Biochemist: The target is a bacterial DUF427 domain-containing protein, with this sequence: MYVRKIIVKSSDGTILAQGNIGKGVVHVEGNYYFDKSLVNFDLIKMMGNGQQYTCPIKRGTCDYYNLVNSNGETVTEEIGWVYEKVNNEMFKLVEHKMAFYSYGRGLDILTEE

The starting minibinder is: HITPKETISIIDKFLYKLTQPGAKVNKKEAIKTLKKLIKQADKDIKEMGGSDPVIKKQLEILDENLKIFLEHLQ

Modelled complex:
């Protein structure tokens, strides 16, 4: 049985998200998207400036999220994103899920088979 | 020299970079690359005829996505 587990860690080794593909995690266009229930939102907050990105292919607009410490202070800006509405049916599976940057943010995304 | 599978791989990698939220996109360079990849995809689709319908359909989807993004930038 091949079970692919995906783990997202901050630079200090703290797990920000983890799960199994097919059980709340999907792999779309090179990014892993996690059900919100698999994400540690105690350490992750929506960026407060209203900044968004609109994808013309997905026909969706995503919000950005920051890594915060236990005091709610921002540690790293723009570590991931969530599309709350996706109008292209081909990409509907990413709706309401969080993806994380694999580069430039000090995160490690690990895969285990 | 490149195969339809290689064209798909190139387009996939380019679209990954182009669609990452917050990616800084040089509009002029992106338009140039989009046009080049559309031309290659159109050529591959034409030359394949009926030889591999799964690969051809994948190219047609990618070709459409490239065109959508090109229209967005122009």
């Amino acid at each position: 049985m091949y079970v692919r587990k995906i783990i997202v860690k901050s630079s200090d080794g703290t797990i920000l998200a983890q799960g199994n593909i097919g059980k709340g995690v999907v792999h779309v266009e090179g990014n892993y998207y996690f059900d919100k229930s698999l994400v540690n939102f105690d350490l992750i907050k929506m960026m407060g400036n209203g900044q968004q990105y609109t994808c013309p292919i997905k026909r969706g607009t995503c919000d950005y999220y920051n890594l915060v410490n236990s005091n709610g202070e921002t540690v790293t800006e723009e570590i991931g994103w969530v599309y709350e509405k996706v109008n292209n049916e081909m990409f509907k599976l990413v709706e309401h899920k969080m993806a994380f940057y694999s580069y430039g943010r000090g995160l490690d995304i690990l895969t285990e088979e | 020299h490149i195969t339809p599978k290689e064209t798909i791989s190139i387009i996939d990698k380019f679209l990954y970079k182009l669609t990452q939220p917050g990616a800084k996109v040089n509009k002029k360079e992106a338009i140039k690359t989009l046009k080049k990849l559309i031309k290659q995809a159109d050529k591959d689709i034409k030359e394949m005829g009926g030889s591999d319908p799964v690969i051809k359909k994948q190219l047609e989807i990618l070709d459409e996505n490239l065109k959508i993004f090109l229209e967005h930038l122009q």

All structures and binding outcomes discussed here are computed rather than measured.

The first round pairs Q20D with I61V in the binder. What happens?

Structural biologist: Loop residue Q20 hydrogen-bonds to target N31, while I61 in helix 3 rests against target M90. The predicted effect is strongly negative, and no reliable binding pose emerges. Both side chains get shorter and may no longer reach their partners, but their effects can't be separated.

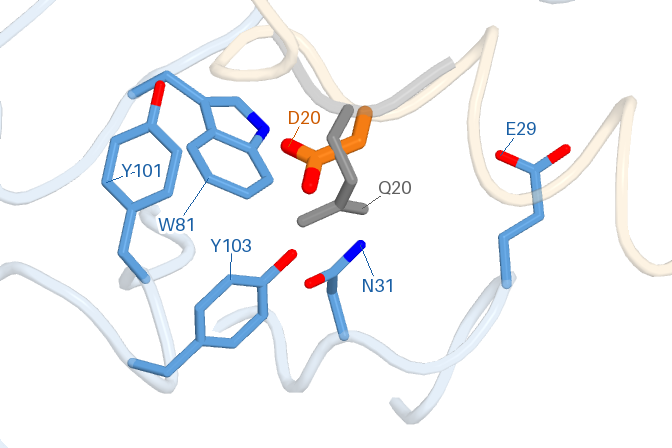
Q20D near target E29, N31, W81, Y101 and Y103, with the old side chain gray, the new one orange and target residues blue. Only one of the repeated predictions is pictured each time, with dashes for its possible hydrogen bonds; a bond that most other predictions lack is treated as absent in the text.

Biochemist: What about L15E, in helix 1?

Structural biologist: L15 only grazes target I57. The calculation strongly disfavors the substitution and cannot place the binder with confidence. That faint contact hardly explains it, though a negative charge may be unwelcome here.

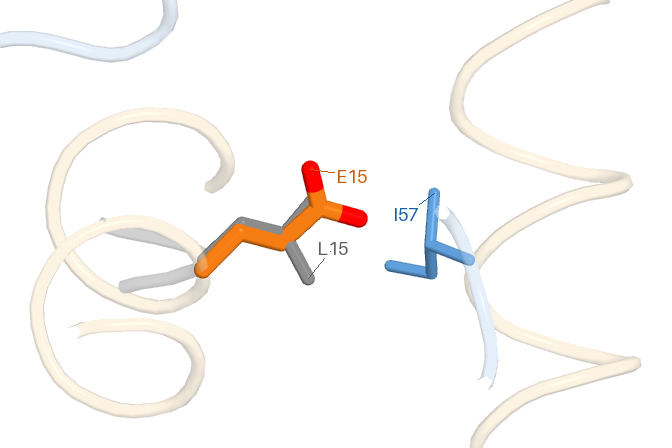
L15E laid onto the earlier design's pose, beside target I57.

Biochemist: And Y16E together with E64V?

Structural biologist: Y16 in helix 1 lies against target G30, and E64 in helix 3 has no lasting partner. The predicted effect is positive, so this becomes the working design.

The binder shifts. E16 keeps the G30 contact, hydrogen-bonds to target S102 and makes a backbone-to-backbone hydrogen bond with target E29, while V64 meets target M90. Binder D12 now touches target G30, and binder L15 and T19 engage E29. In exchange, binder G22, I61 and N65 let go of target Y64, M90 and I57, respectively. The new hydrogen bonds and valine's nonpolar contact could both contribute.

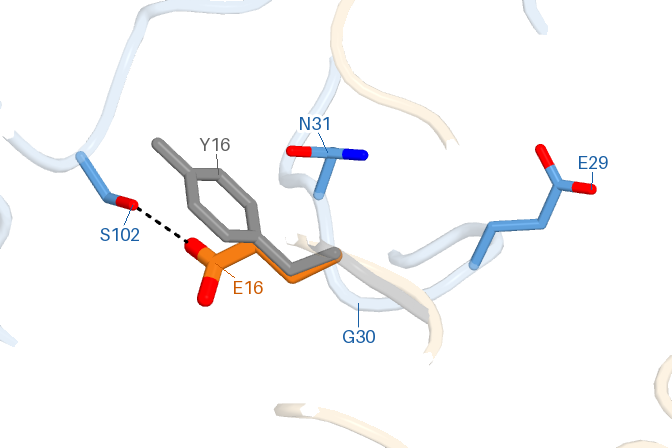
Y16E with the old binder laid onto the new pose, near target E29, G30, N31 and S102.

Biochemist: From there, how does L15T fare?

Structural biologist: L15 now leans on target E29, and replacing it is disfavored by the calculation. Threonine keeps that contact and adds a hydrogen bond to the E29 backbone, but binder V54 and V64 lose target Y2 and M90. Leucine's bulk may help seat the binder in a way that an extra hydrogen bond can't replace.

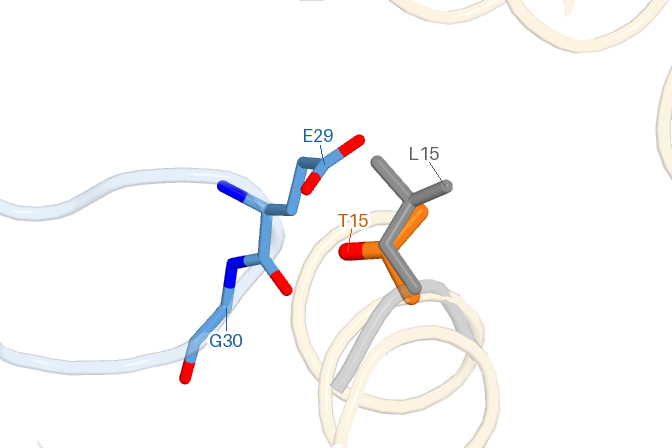
L15T beside target E29 and G30.

Biochemist: Suppose L15K comes with I68Y?

Structural biologist: L15 touches target E29, and I68 in helix 3 touches target M90. The pair has a large negative predicted effect, with no dependable pose. Lysine might seem a match for E29, but leucine's packing may matter more, or tyrosine may crowd M90.

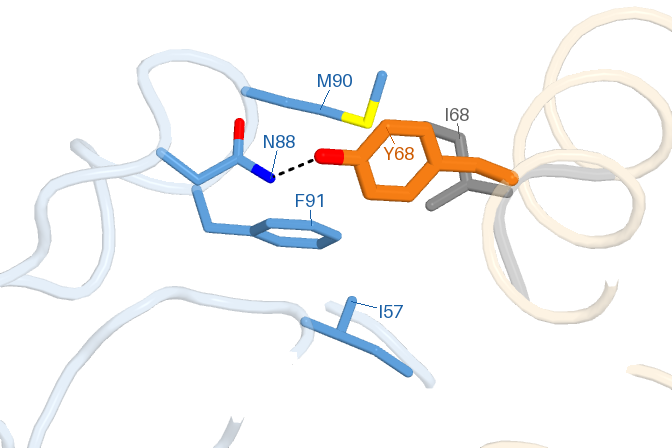
I68Y among target I57, N88, M90 and F91.

Biochemist: What does Q40I do in helix 2?

Structural biologist: Q40 has no persistent contact with the target. The predicted effect is negative. Isoleucine finds no partner either, yet binder D12 and V64 lose target G30 and M90. Local contacts don't explain this result.

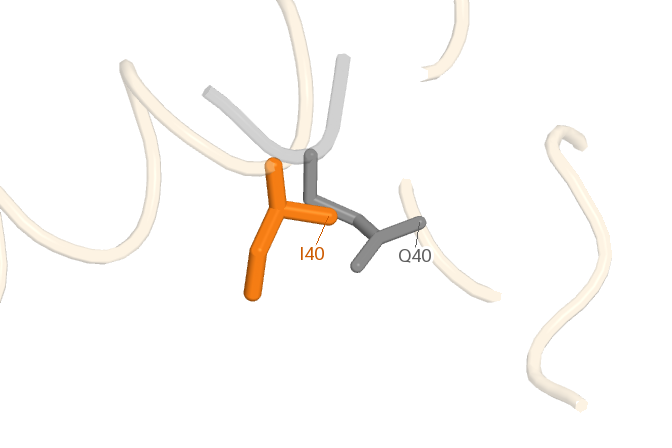
Q40I, with no target residue close enough to draw.

Biochemist: The next round is E16D. Does one methylene matter?

Structural biologist: E16 engages target E29, G30 and S102. Shortening it is heavily disfavored by the calculation, and the pose becomes uncertain. Since the charge is unchanged, reach probably matters, perhaps for the hydrogen bond to S102.

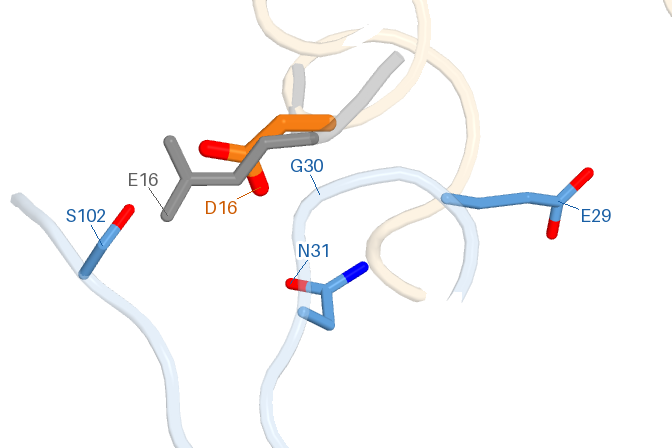
E16D near target E29, G30, N31 and S102.

Biochemist: How about G22A with V64A?

Structural biologist: Loop residue G22 brushes target Y53 and Y64, while binder V64 sits against target M90. Together the substitutions have a negative predicted effect. A22 remains a marginal contact and A64 scarcely reaches M90. Binder P21 gains packing against target Y101, but binder Q20 loses a hydrogen bond to target S102, and V54 leaves target Y2. Thinner packing at M90 or a stiffer loop could be responsible.

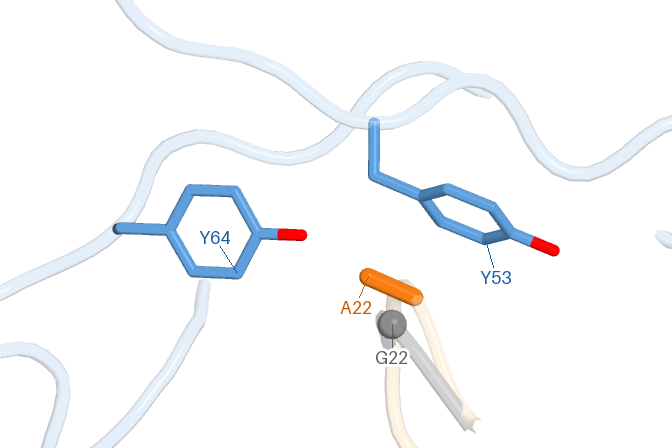
G22A beside target Y53 and Y64.

Biochemist: And G22W plus H72K?

Structural biologist: G22 skims those same tyrosines, and H72 in helix 3 rests on target P56 and I57. The calculation strongly disfavors the combination, giving no trustworthy pose. Tryptophan may not fit the loop, or lysine may suit that nonpolar patch poorly.

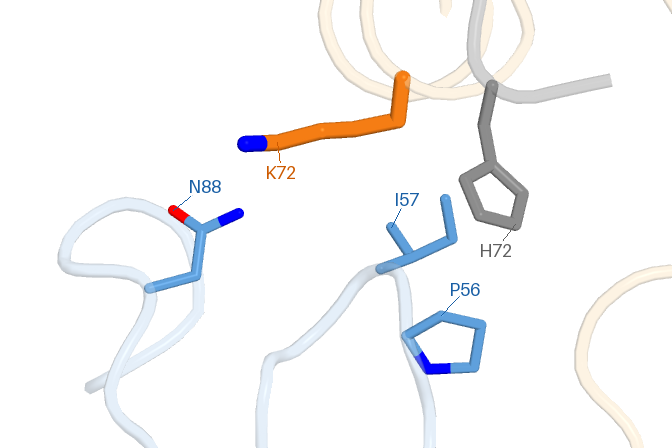
H72K near target P56, I57 and N88.

Biochemist: What happens with P21A in the loop?

Structural biologist: P21 nestles among target Y53, C62, Y64 and W81, with a backbone hydrogen bond to target Y101. The predicted effect is sharply negative. Alanine retains these contacts except C62. Binder G22 regains its hydrogen bond to target Y64, but binder D12, Q20 and V54 lose target G30, N31 and Y2. Proline's ring probably both fills this aromatic pocket and holds the loop in shape.

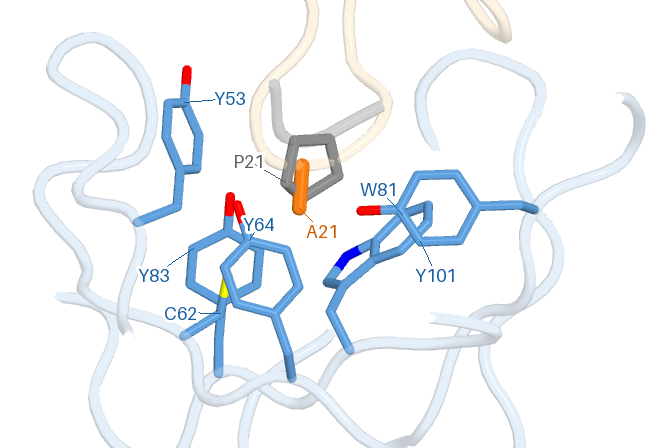
P21A among target Y53, C62, Y64, W81, Y83 and Y101.

Biochemist: What does the calculation make of E16L?

Structural biologist: E16 lies over target G30 and hydrogen-bonds to target E29 and S102. Leucine is strongly disfavored, leaving the binder without a convincing placement. Its side chain cannot hydrogen-bond, so alongside E16D this suggests that the pose depends on both length and a polar tip.

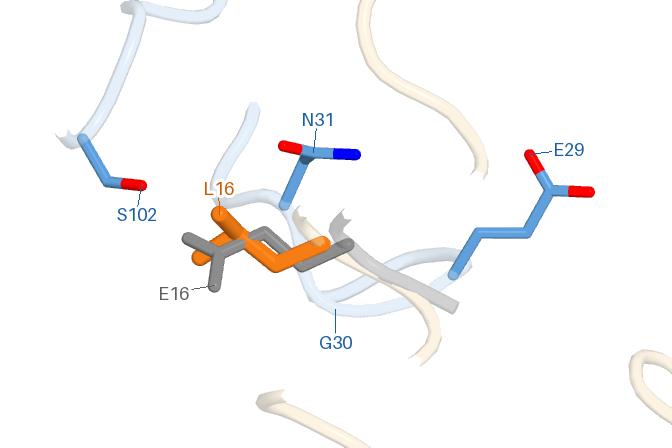
E16L near target E29, G30, N31 and S102.

Biochemist: And the pair K17G and N65A?

Structural biologist: K17 in helix 1 lightly touches target Y103, and N65 in helix 3 sits against target E29 and F91. The predicted effect is very negative, with no reliable pose. Glycine may weaken the helix and alanine may leave a gap, but this round can't tell those apart.

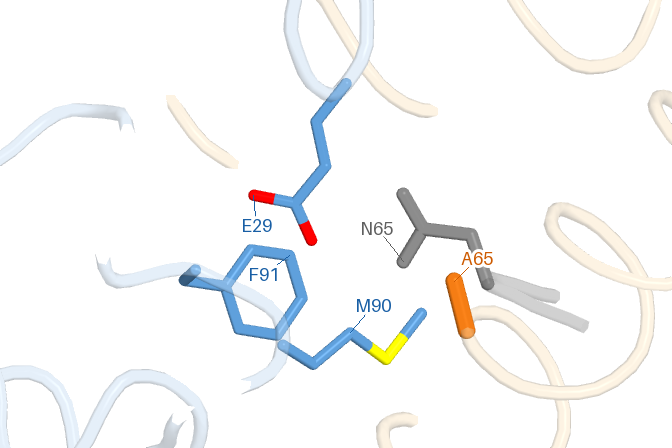
N65A beside target E29, M90 and F91.

Biochemist: What about N65H alone?

Structural biologist: It replaces the same asparagine against target E29 and F91. The calculation strongly favors it, and it joins Y16E and E64V in the working design. H65 keeps both contacts, adds target M90 and hydrogen-bonds to E29, although binder T19 loses its bond to the E29 backbone. Histidine seems suited to this mixed site, offering a hydrogen-bond donor to the glutamate and a flat ring to the nonpolar side chains.

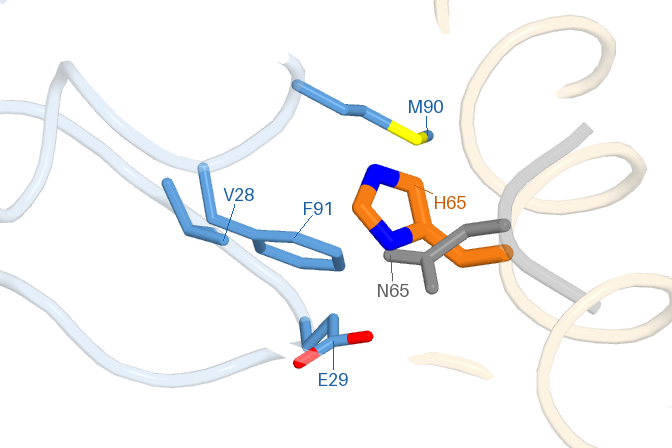
N65H among target V28, E29, M90 and F91.

Biochemist: How does D12K, in helix 1, compare with that?

Structural biologist: D12 lies against target G30. Reversing its charge has a large negative predicted effect. Lysine contacts target H27 instead, and binder I8 and Q58 both lose target M1. The longer, positive side chain may nudge the binder away from the target's N-terminus.

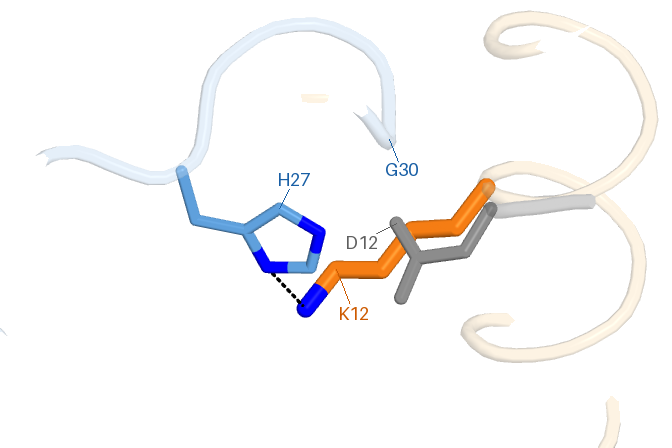
D12K beside target H27 and G30.

Biochemist: And H65A?

Structural biologist: H65 bridges target E29, M90 and F91. Alanine is heavily disfavored by the calculation. It only grazes E29 and M90, and binder I8 and Q58 again lose target M1. New contacts from binder E16, T19 and I68 to target N31, E29 and I57 don't compensate, which supports a direct role for the histidine ring.

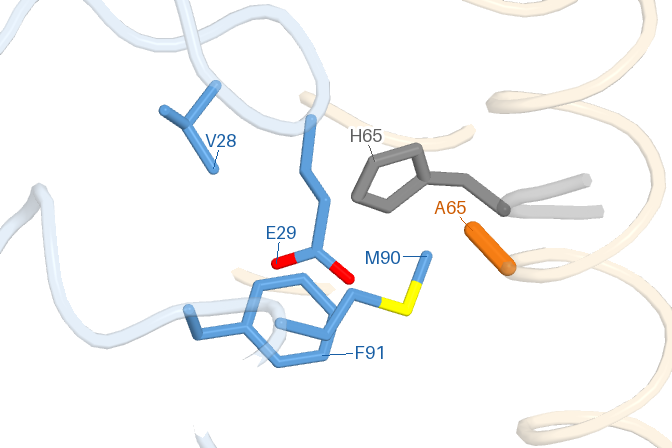
H65A among target V28, E29, M90 and F91.

Biochemist: What comes of H72F?

Structural biologist: H72 covers target P56 and I57. The predicted effect is roughly neutral, so the working design keeps histidine. Phenylalanine makes the same contacts, suggesting that a ring's surface matters more here than its polarity.

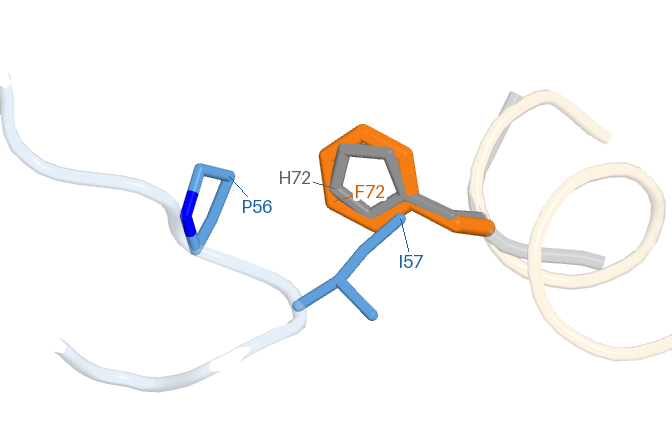
H72F against target P56 and I57.

Biochemist: How about D12L with P21L?

Structural biologist: D12 touches target G30, and P21 occupies the target's aromatic pocket. The calculation strongly disfavors the pair and settles on no dependable pose. Losing proline is a plausible cause, given P21A, but losing aspartate may also contribute.

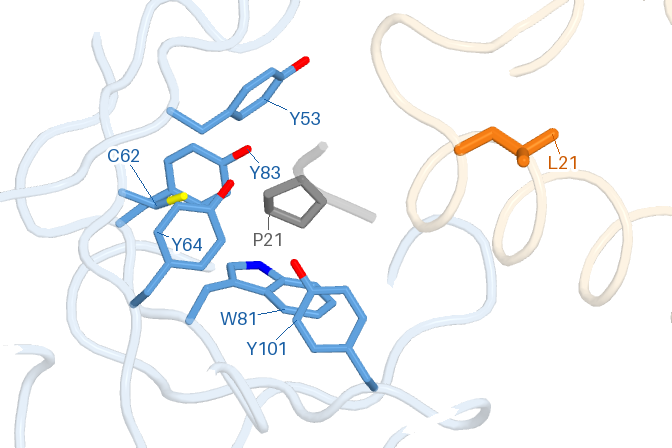
P21L laid onto the earlier design's pose, among target Y53, C62, Y64, W81, Y83 and Y101.

Biochemist: Which design comes out best overall?

Structural biologist: The one carrying Y16E, E64V and N65H, which the calculation strongly favors over the start and models with a confident interface: HITPKETISIIDKFLEKLTQPGAKVNKKEAIKTLKKLIKQADKDIKEMGGSDPVIKKQLEILDVHLKIFLEHLQ

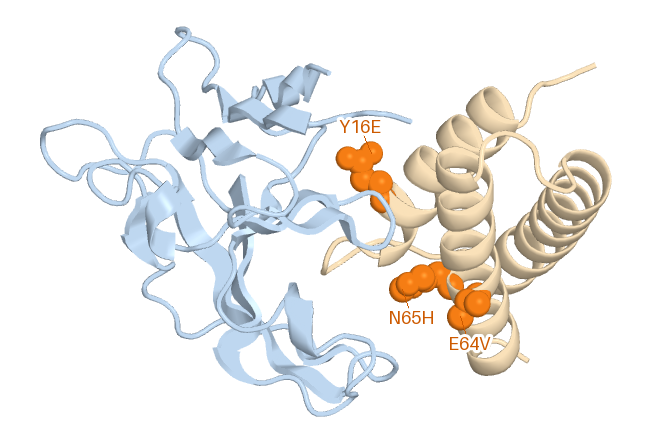
The final complex, with the target pale blue, the binder pale orange and side chains that differ from the start as orange spheres.

Biochemist: So what does this target want from a binder?

Structural biologist: The predictions favor three anchors. One is proline at binder position 21, in the pocket of target Y53, C62, Y64 and W81. Another is glutamate at 16, long and polar enough to reach target S102 while its backbone pairs with target E29. The third is histidine at 65, combining a hydrogen bond to E29 with packing against target M90 and F91.

Around these, they favor keeping leucine at 15 and aspartate at 12, and accept histidine or phenylalanine at 72 over target P56 and I57. Binder Q20 at target N31 and binder I68 at target M90 look useful, as does binder V64, though these positions change only in paired substitutions.

The predictions argue against shrinking the anchors, swapping glutamate 16 for leucine, or putting a charge at 15 or lysine at 12. They also counsel care away from the interface, where even Q40I carries a computed cost.